User: The target is a YkgJ family cysteine cluster protein from Phycisphaerae.

Target sequence: MLHLTEDQSRQFAEQVLAAAGRPEVLAAVGEIYTRVQAEIDARQPVCQISGRCCRFESFGHRLFVTTAEMAAFRRQLPVPAPAAIRWDGTGCPYQIAGRCGVHGIRPFGCRIFFCDATSTAWQQAQYEQFHAEIRSLHGRFEIPYFYVEWREAIRAVGV

Starting minibinder sequence: QSIVEDYEEDIKNSKLDILSAKITEKEHYVEVTLIYKNKKGEIKKIEAQISKNGIYGHIVFLDKNNLATKMKQVYSIKSLLKLLEKLQ

Co-folded model of the target and the binder:
Amino acid sequence: MLHLTEDQSRQFAEQVLAAAGRPEVLAAVGEIYTRVQAEIDARQPVCQISGRCCRFESFGHRLFVTTAEMAAFRRQLPVPAPAAIRWDGTGCPYQIAGRCGVHGIRPFGCRIFFCDATSTAWQQAQYEQFHAEIRSLHGRFEIPYFYVEWREAIRAVGV
Amino acid sequence: QSIVEDYEEDIKNSKLDILSAKITEKEHYVEVTLIYKNKKGEIKKIEAQISKNGIYGHIVFLDKNNLATKMKQVYSIKSLLKLLEKLQ
Repeated sequence: MLHLTEDQSRQFAEQVLAAAGRPEVLAAVGEIYTRVQAEIDARQPVCQISGRCCRFESFGHRLFVTTAEMAAFRRQLPVPAPAAIRWDGTGCPYQIAGRCGVHGIRPFGCRIFFCDATSTAWQQAQYEQFHAEIRSLHGRFEIPYFYVEWREAIRAVGV
Repeated sequence: QSIVEDYEEDIKNSKLDILSAKITEKEHYVEVTLIYKNKKGEIKKIEAQISKNGIYGHIVFLDKNNLATKMKQVYSIKSLLKLLEKLQ
């Protein structure tokens, strides 16, 4: 499993905190997520309920998040957060009783992941298109681009 | 032969100039870390996780600081190796 060094974790967390203080970043990330939802609504993928995006150890997949997305997530995270206080390190800390406790503020990887086999090619194409837009957003706002595994990002930022 | 030995054989038979290969079997997937030299002489590093049942899998490209730079879906060791051969 990929792990940040202590220095990389500190650098990532500092950049996330800085970007979270910029409301224009939240707005730009949100605009992209709105268009992602529009593509999902138009495609109507079959997968109804998916616990797979949260069960990393059982399937061997990983979710990744960028600096700007983590900033948007942190800025929107309620206090107190809905996550289980005593997370044991397996799966996603925000999955509560089989449901995503942060569904409305999920990063891109959680929004575009479907377990429907007929959607695999479509999902990959959407992922590549929107991820490129998210990466370009980092250049436009002069935010250092990190691409970090979801649980590593949570640990680094302290959320 | 074991799944690790199958992976080792496929890596050995690839067209890549493999400098290092680490293969770790997990309960439901196999982890693969490759360091190889491309045709331009550049050293490249990737990490992959490929499910044993072929329904999930991905490769992550790493920079010189071991930071992820992009991810692509791959569903087998053979398709992973073909992708890397195509990119070099």

Expert: Every structure here, and every gain, loss or tie, is computed rather than measured.

User: The binder's A68, in a loop, rests against target F64 and Y147. Is A68M beneficial, detrimental or neutral?

Expert: Strongly detrimental, by prediction. No reliable bound arrangement emerges, perhaps because the long methionine does not fit beside those rings. The starting design stays.

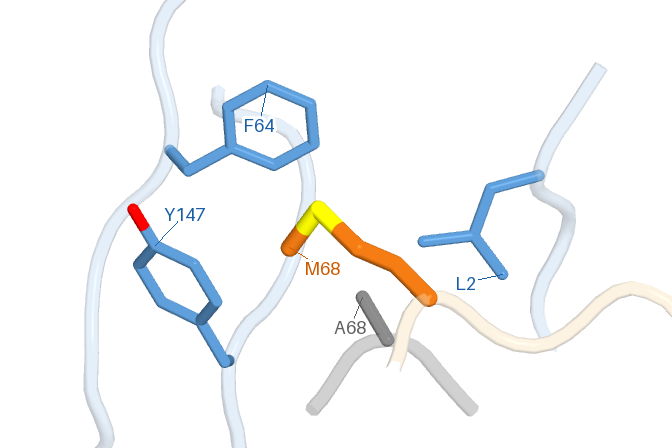
A68M near target L2, F64 and Y147, with the old side chain gray, the new one orange and target residues blue. These views use one predicted model apiece and draw its polar contacts as dashes; only those that persist from model to model count as bonds in the text.

User: On the binder's strands, E47 touches target L2 and salt-bridges target R62, while H58 touches target H61 and hydrogen-bonds to R62. What would you expect from E47D with H58D?

Expert: Expect stronger binding. Both aspartates form salt bridges with R62, so extra charge pairing may help, though neither change is isolated. This becomes the best design so far, on which variants now build.

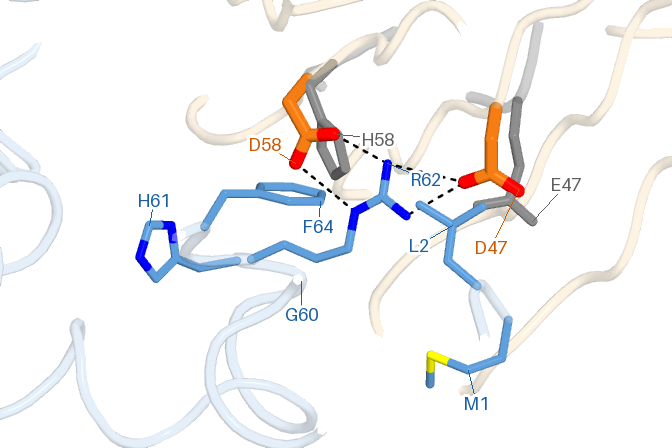
E47D and H58D near target L2, H61 and R62.

User: Binder Y29 touches target E57 and G60, while Q49 hydrogen-bonds to G60's backbone and touches target R62. Would Y29L with Q49D leave this binder better or worse at holding the target?

Expert: Much worse, in the prediction. Binder D49 gains a salt bridge to R62 but loses the backbone bond, and L29 no longer reaches E57. Added charge apparently cannot replace those contacts, and both changes are dropped.

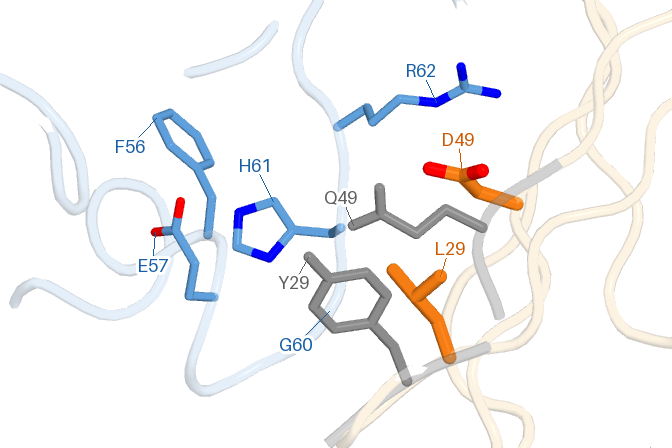
Y29L and Q49D near target E57, G60 and R62.

User: In the binder's loops, H28 touches target S58, and Y56 lies against target F59, F113 and C115. Does H28N with Y56F improve or spoil binding?

Expert: It is predicted to do neither. N28 hydrogen-bonds to target E57's backbone, and F56 keeps its neighbors while adding target R52 and H61. The tyrosine hydroxyl may be dispensable. Neither change is kept.

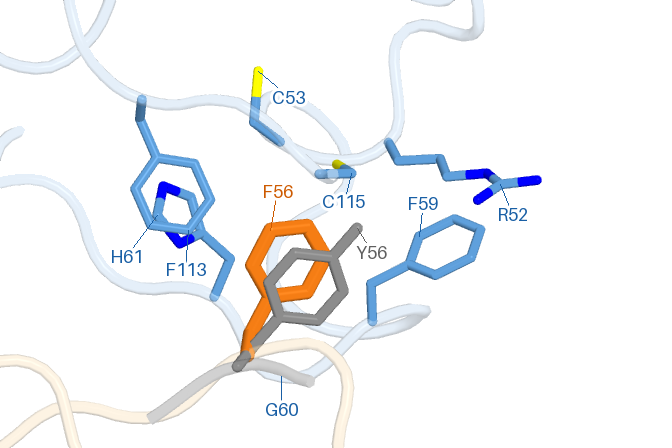
Y56F near target R52, F59, H61, F113 and C115.

User: Binder D47 touches target L2 and holds target R62 by a salt bridge and a backbone hydrogen bond. Binder L67 touches target Q8. Does binding get better or worse with D47Q and L67A?

Expert: Far worse, as modelled, with no dependable complex. Losing either the charge or the leucine's bulk could be responsible, and both changes are discarded.

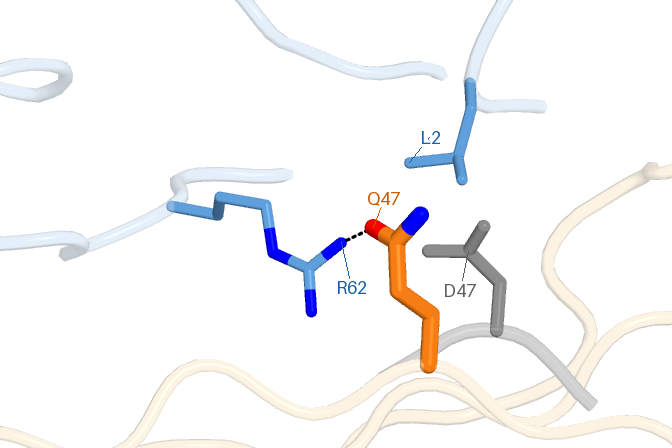
D47Q near target L2 and R62.

User: How would you label D47K alone, which replaces that same partner of target R62?

Expert: Highly detrimental to predicted binding. K47 retains the target L2 contact and the backbone bond, but the salt bridge disappears. A positive charge beside arginine is probably repelled, so D47 stays.

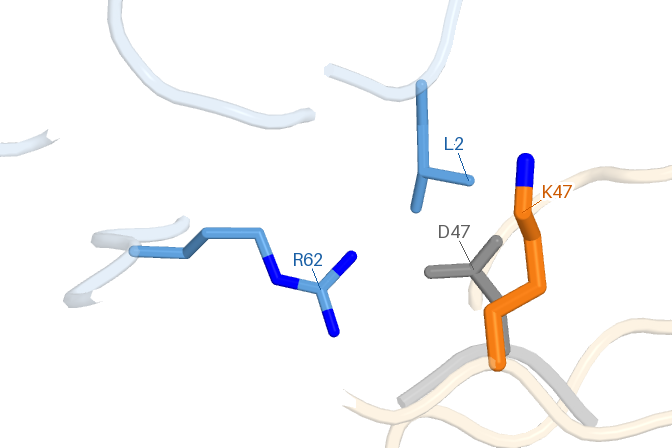
D47K near target L2 and R62.

User: Binder Y29 lies against target E57 and G60, and T69 makes a backbone hydrogen bond with target R135. What should I expect from Y29Q with T69M?

Expert: Expect much weaker binding. The binder cannot be placed reliably, so contacts offer no explanation. Both variants replacing Y29 fare badly, hinting that its ring matters, but each carries another change. Y29 and T69 remain.

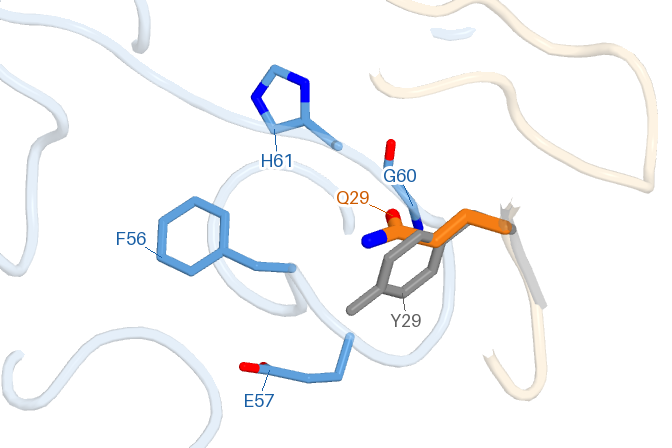
Y29Q overlaid on the earlier design's pose, near target E57, G60 and H61.

User: Binder A48 only grazes target R62, and L62 touches target L2. Would A48Q with L62K make a better or worse binder?

Expert: A far worse one, by prediction, without a trustworthy bound structure. Putting charge into a nonpolar contact may be costly, though the glutamine could also interfere. Neither is adopted.

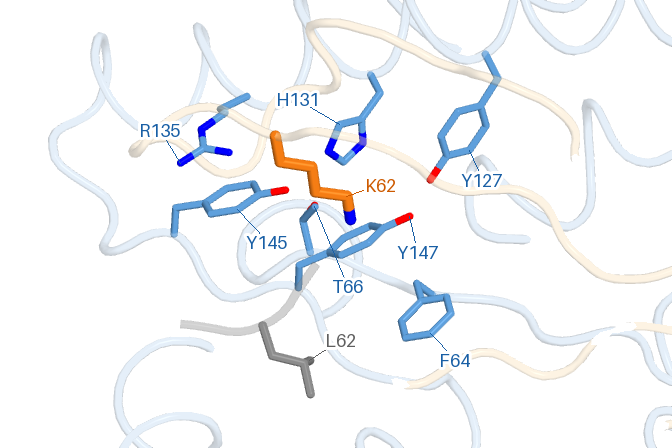
L62K overlaid on the earlier design's pose, near target F64, Y127 and Y147.

User: Binder D58 salt-bridges target R62, and Q73, on the next strand, just brushes target Q124. Do D58N and Q73F tend to help or spoil binding?

Expert: They improve predicted binding, and both enter the best design so far. N58 trades the salt bridge for hydrogen bonds to R62's side chain and backbone. F73 settles against target F113, Q123, Q124 and Y127, with a backbone hydrogen bond to Q124. The ring plausibly fills an underused surface, but either change could account for the gain.

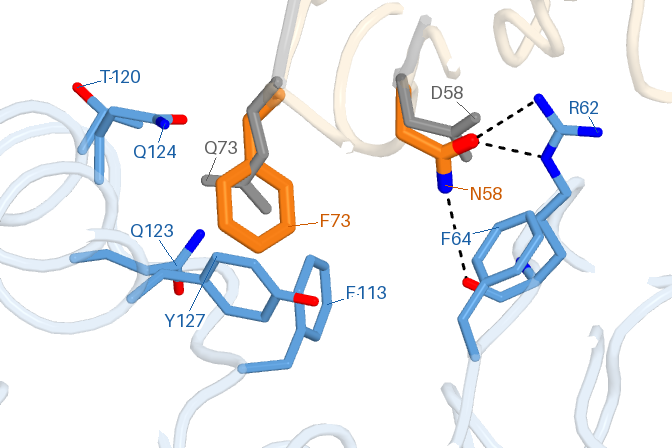
D58N and Q73F near target R62, F113, Q123, Q124 and Y127.

User: Binder D47 pairs with target R62, while Q49 touches R62 and now hydrogen-bonds to target H61's backbone. Is binding better or worse with D47E and Q49E?

Expert: Much worse, as computed, so both are dropped. Each glutamate salt-bridges R62, and E47 bonds to the backbone of target M1 and L2. However, binder positions 49 and 58 lose their hydrogen bonds to the target backbone. Glutamate cannot donate such a bond as glutamine does, which may explain the decline.

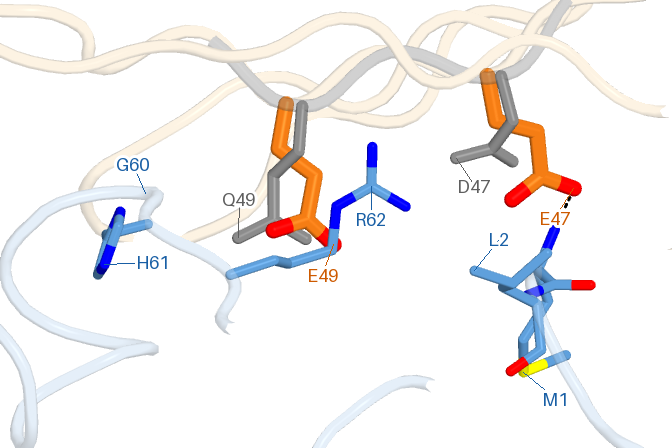
D47E and Q49E near target M1, L2, H61 and R62.

User: Binder L62 touches target L2, and F73 lies across target F113, Q123, Q124 and Y127. Is L62D with F73H beneficial, detrimental or neutral?

Expert: Severely detrimental in the prediction, which yields no credible complex. Both changes make hydrophobic contact residues more polar, probably weakening the packing, though their effects cannot be separated. Neither carries forward.

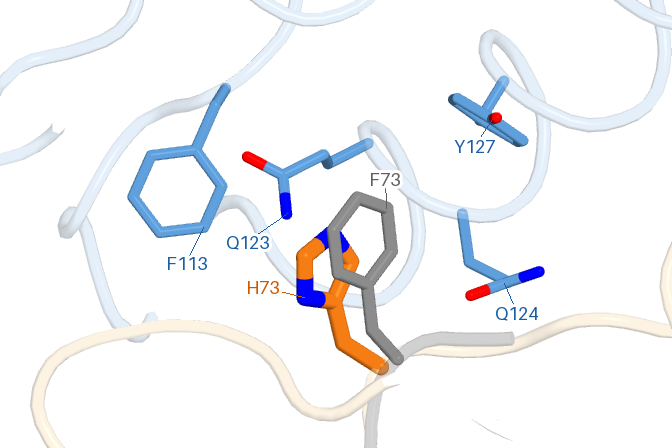
F73H overlaid on the earlier design's pose, near target F113, Q123, Q124 and Y127.

User: Binder A68 now touches target Y147. What would you expect from A68I?

Expert: Expect stronger binding. I68 reaches target L2 and F64 as well as Y147, and this single change joins the best design so far. Since methionine fares badly here in the starting design, shape probably matters: compact, branched isoleucine may fill a space that a longer chain overruns.

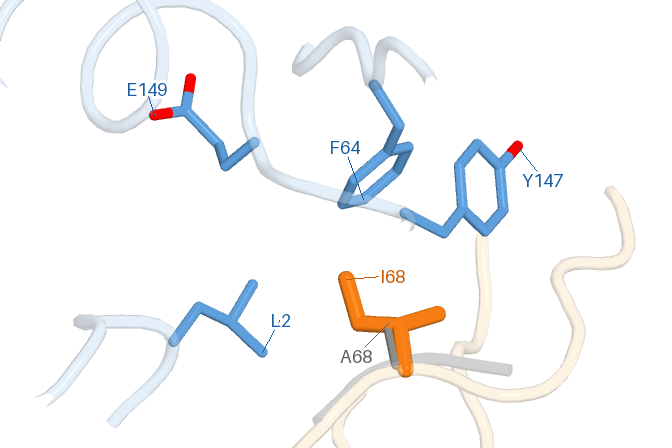
A68I near target L2, F64, Y147 and E149.

User: Binder M71 sits among target F64, Y127 and Y147, while F73 touches target Q123, Q124 and Y127. Would M71F with F73T strengthen or weaken the binder's hold on the target?

Expert: They weaken it greatly, as modelled. F71 keeps the same partners, but T73 retains only the backbone hydrogen bond to Q124. Lost ring packing at 73 is a likely cause, although F71 may also fit poorly. Both are set aside.

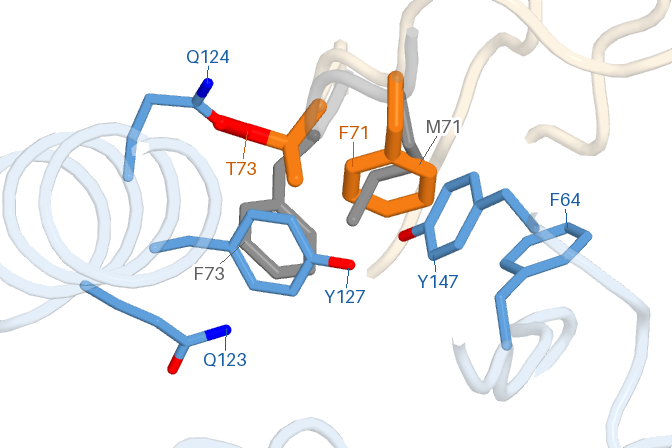
M71F and F73T near target F64, Q123, Q124, Y127 and Y147.

User: Binder Y56 now touches target R52, F59, H61 and F113. Does Y56F alone improve or spoil binding?

Expert: It seems to do neither in the prediction. F56 exchanges R52 for target C53 and keeps the other neighbors, suggesting that the ring does most of the work. Y56 stays.

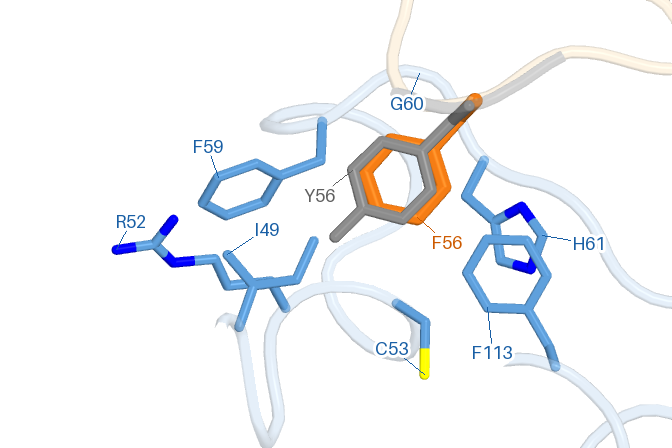
Y56F near target R52, C53, F59, H61 and F113.

User: Binder Y75, in a loop, touches target T120 and hydrogen-bonds to target Q123. Does binding get better or worse when Y75K accompanies that same Y56F change?

Expert: Most likely neither, by prediction. K75 hydrogen-bonds to T120 instead of Q123, and F56 sits as it does alone. Position 75 apparently tolerates a polar contact in place of a ring. Neither change is retained.

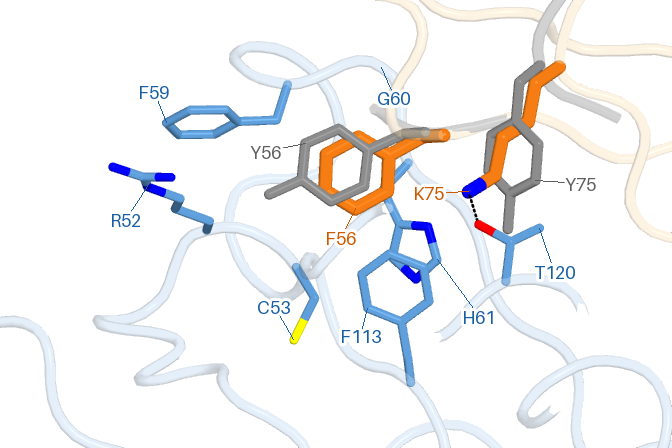
Y56F and Y75K near target F59, H61, F113 and T120.

User: Which design is best overall?

Expert: The one carrying E47D, H58N, A68I and Q73F, predicted to bind far better than the start, with a confidently modelled interface.

Final sequence: QSIVEDYEEDIKNSKLDILSAKITEKEHYVEVTLIYKNKKGEIKKIDAQISKNGIYGNIVFLDKNNLITKMKFVYSIKSLLKLLEKLQ

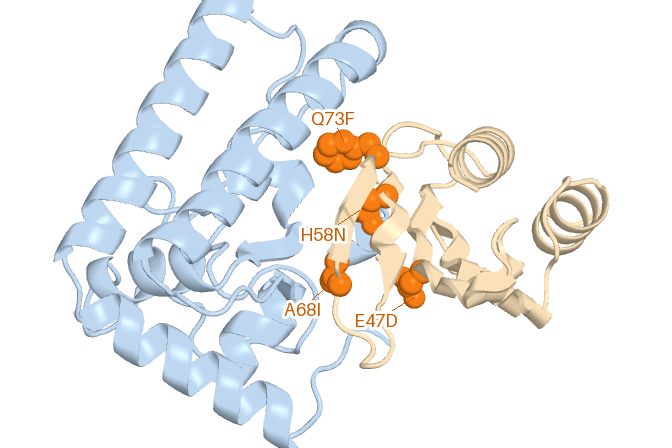
The final complex, with the target pale blue, the binder pale orange and side chains differing from the start as orange spheres.

User: What does this target want from a binder?

Expert: Around target R62, the predictions favor an acid at binder position 47 and neutral, hydrogen-bonding amides at 49 and 58. Across target L2, F64, Y127 and Y147, they favor the binder's hydrophobic L62, branched I68, M71 and aromatic F73. Binder position 56 accepts tyrosine or phenylalanine, 75 tolerates lysine, and Y29 looks worth keeping.

They argue most directly against lysine at binder position 47 and methionine at 68. On the less certain evidence of paired changes, they also disfavor acids at 49, charges at 62 and smaller, more polar residues at 73.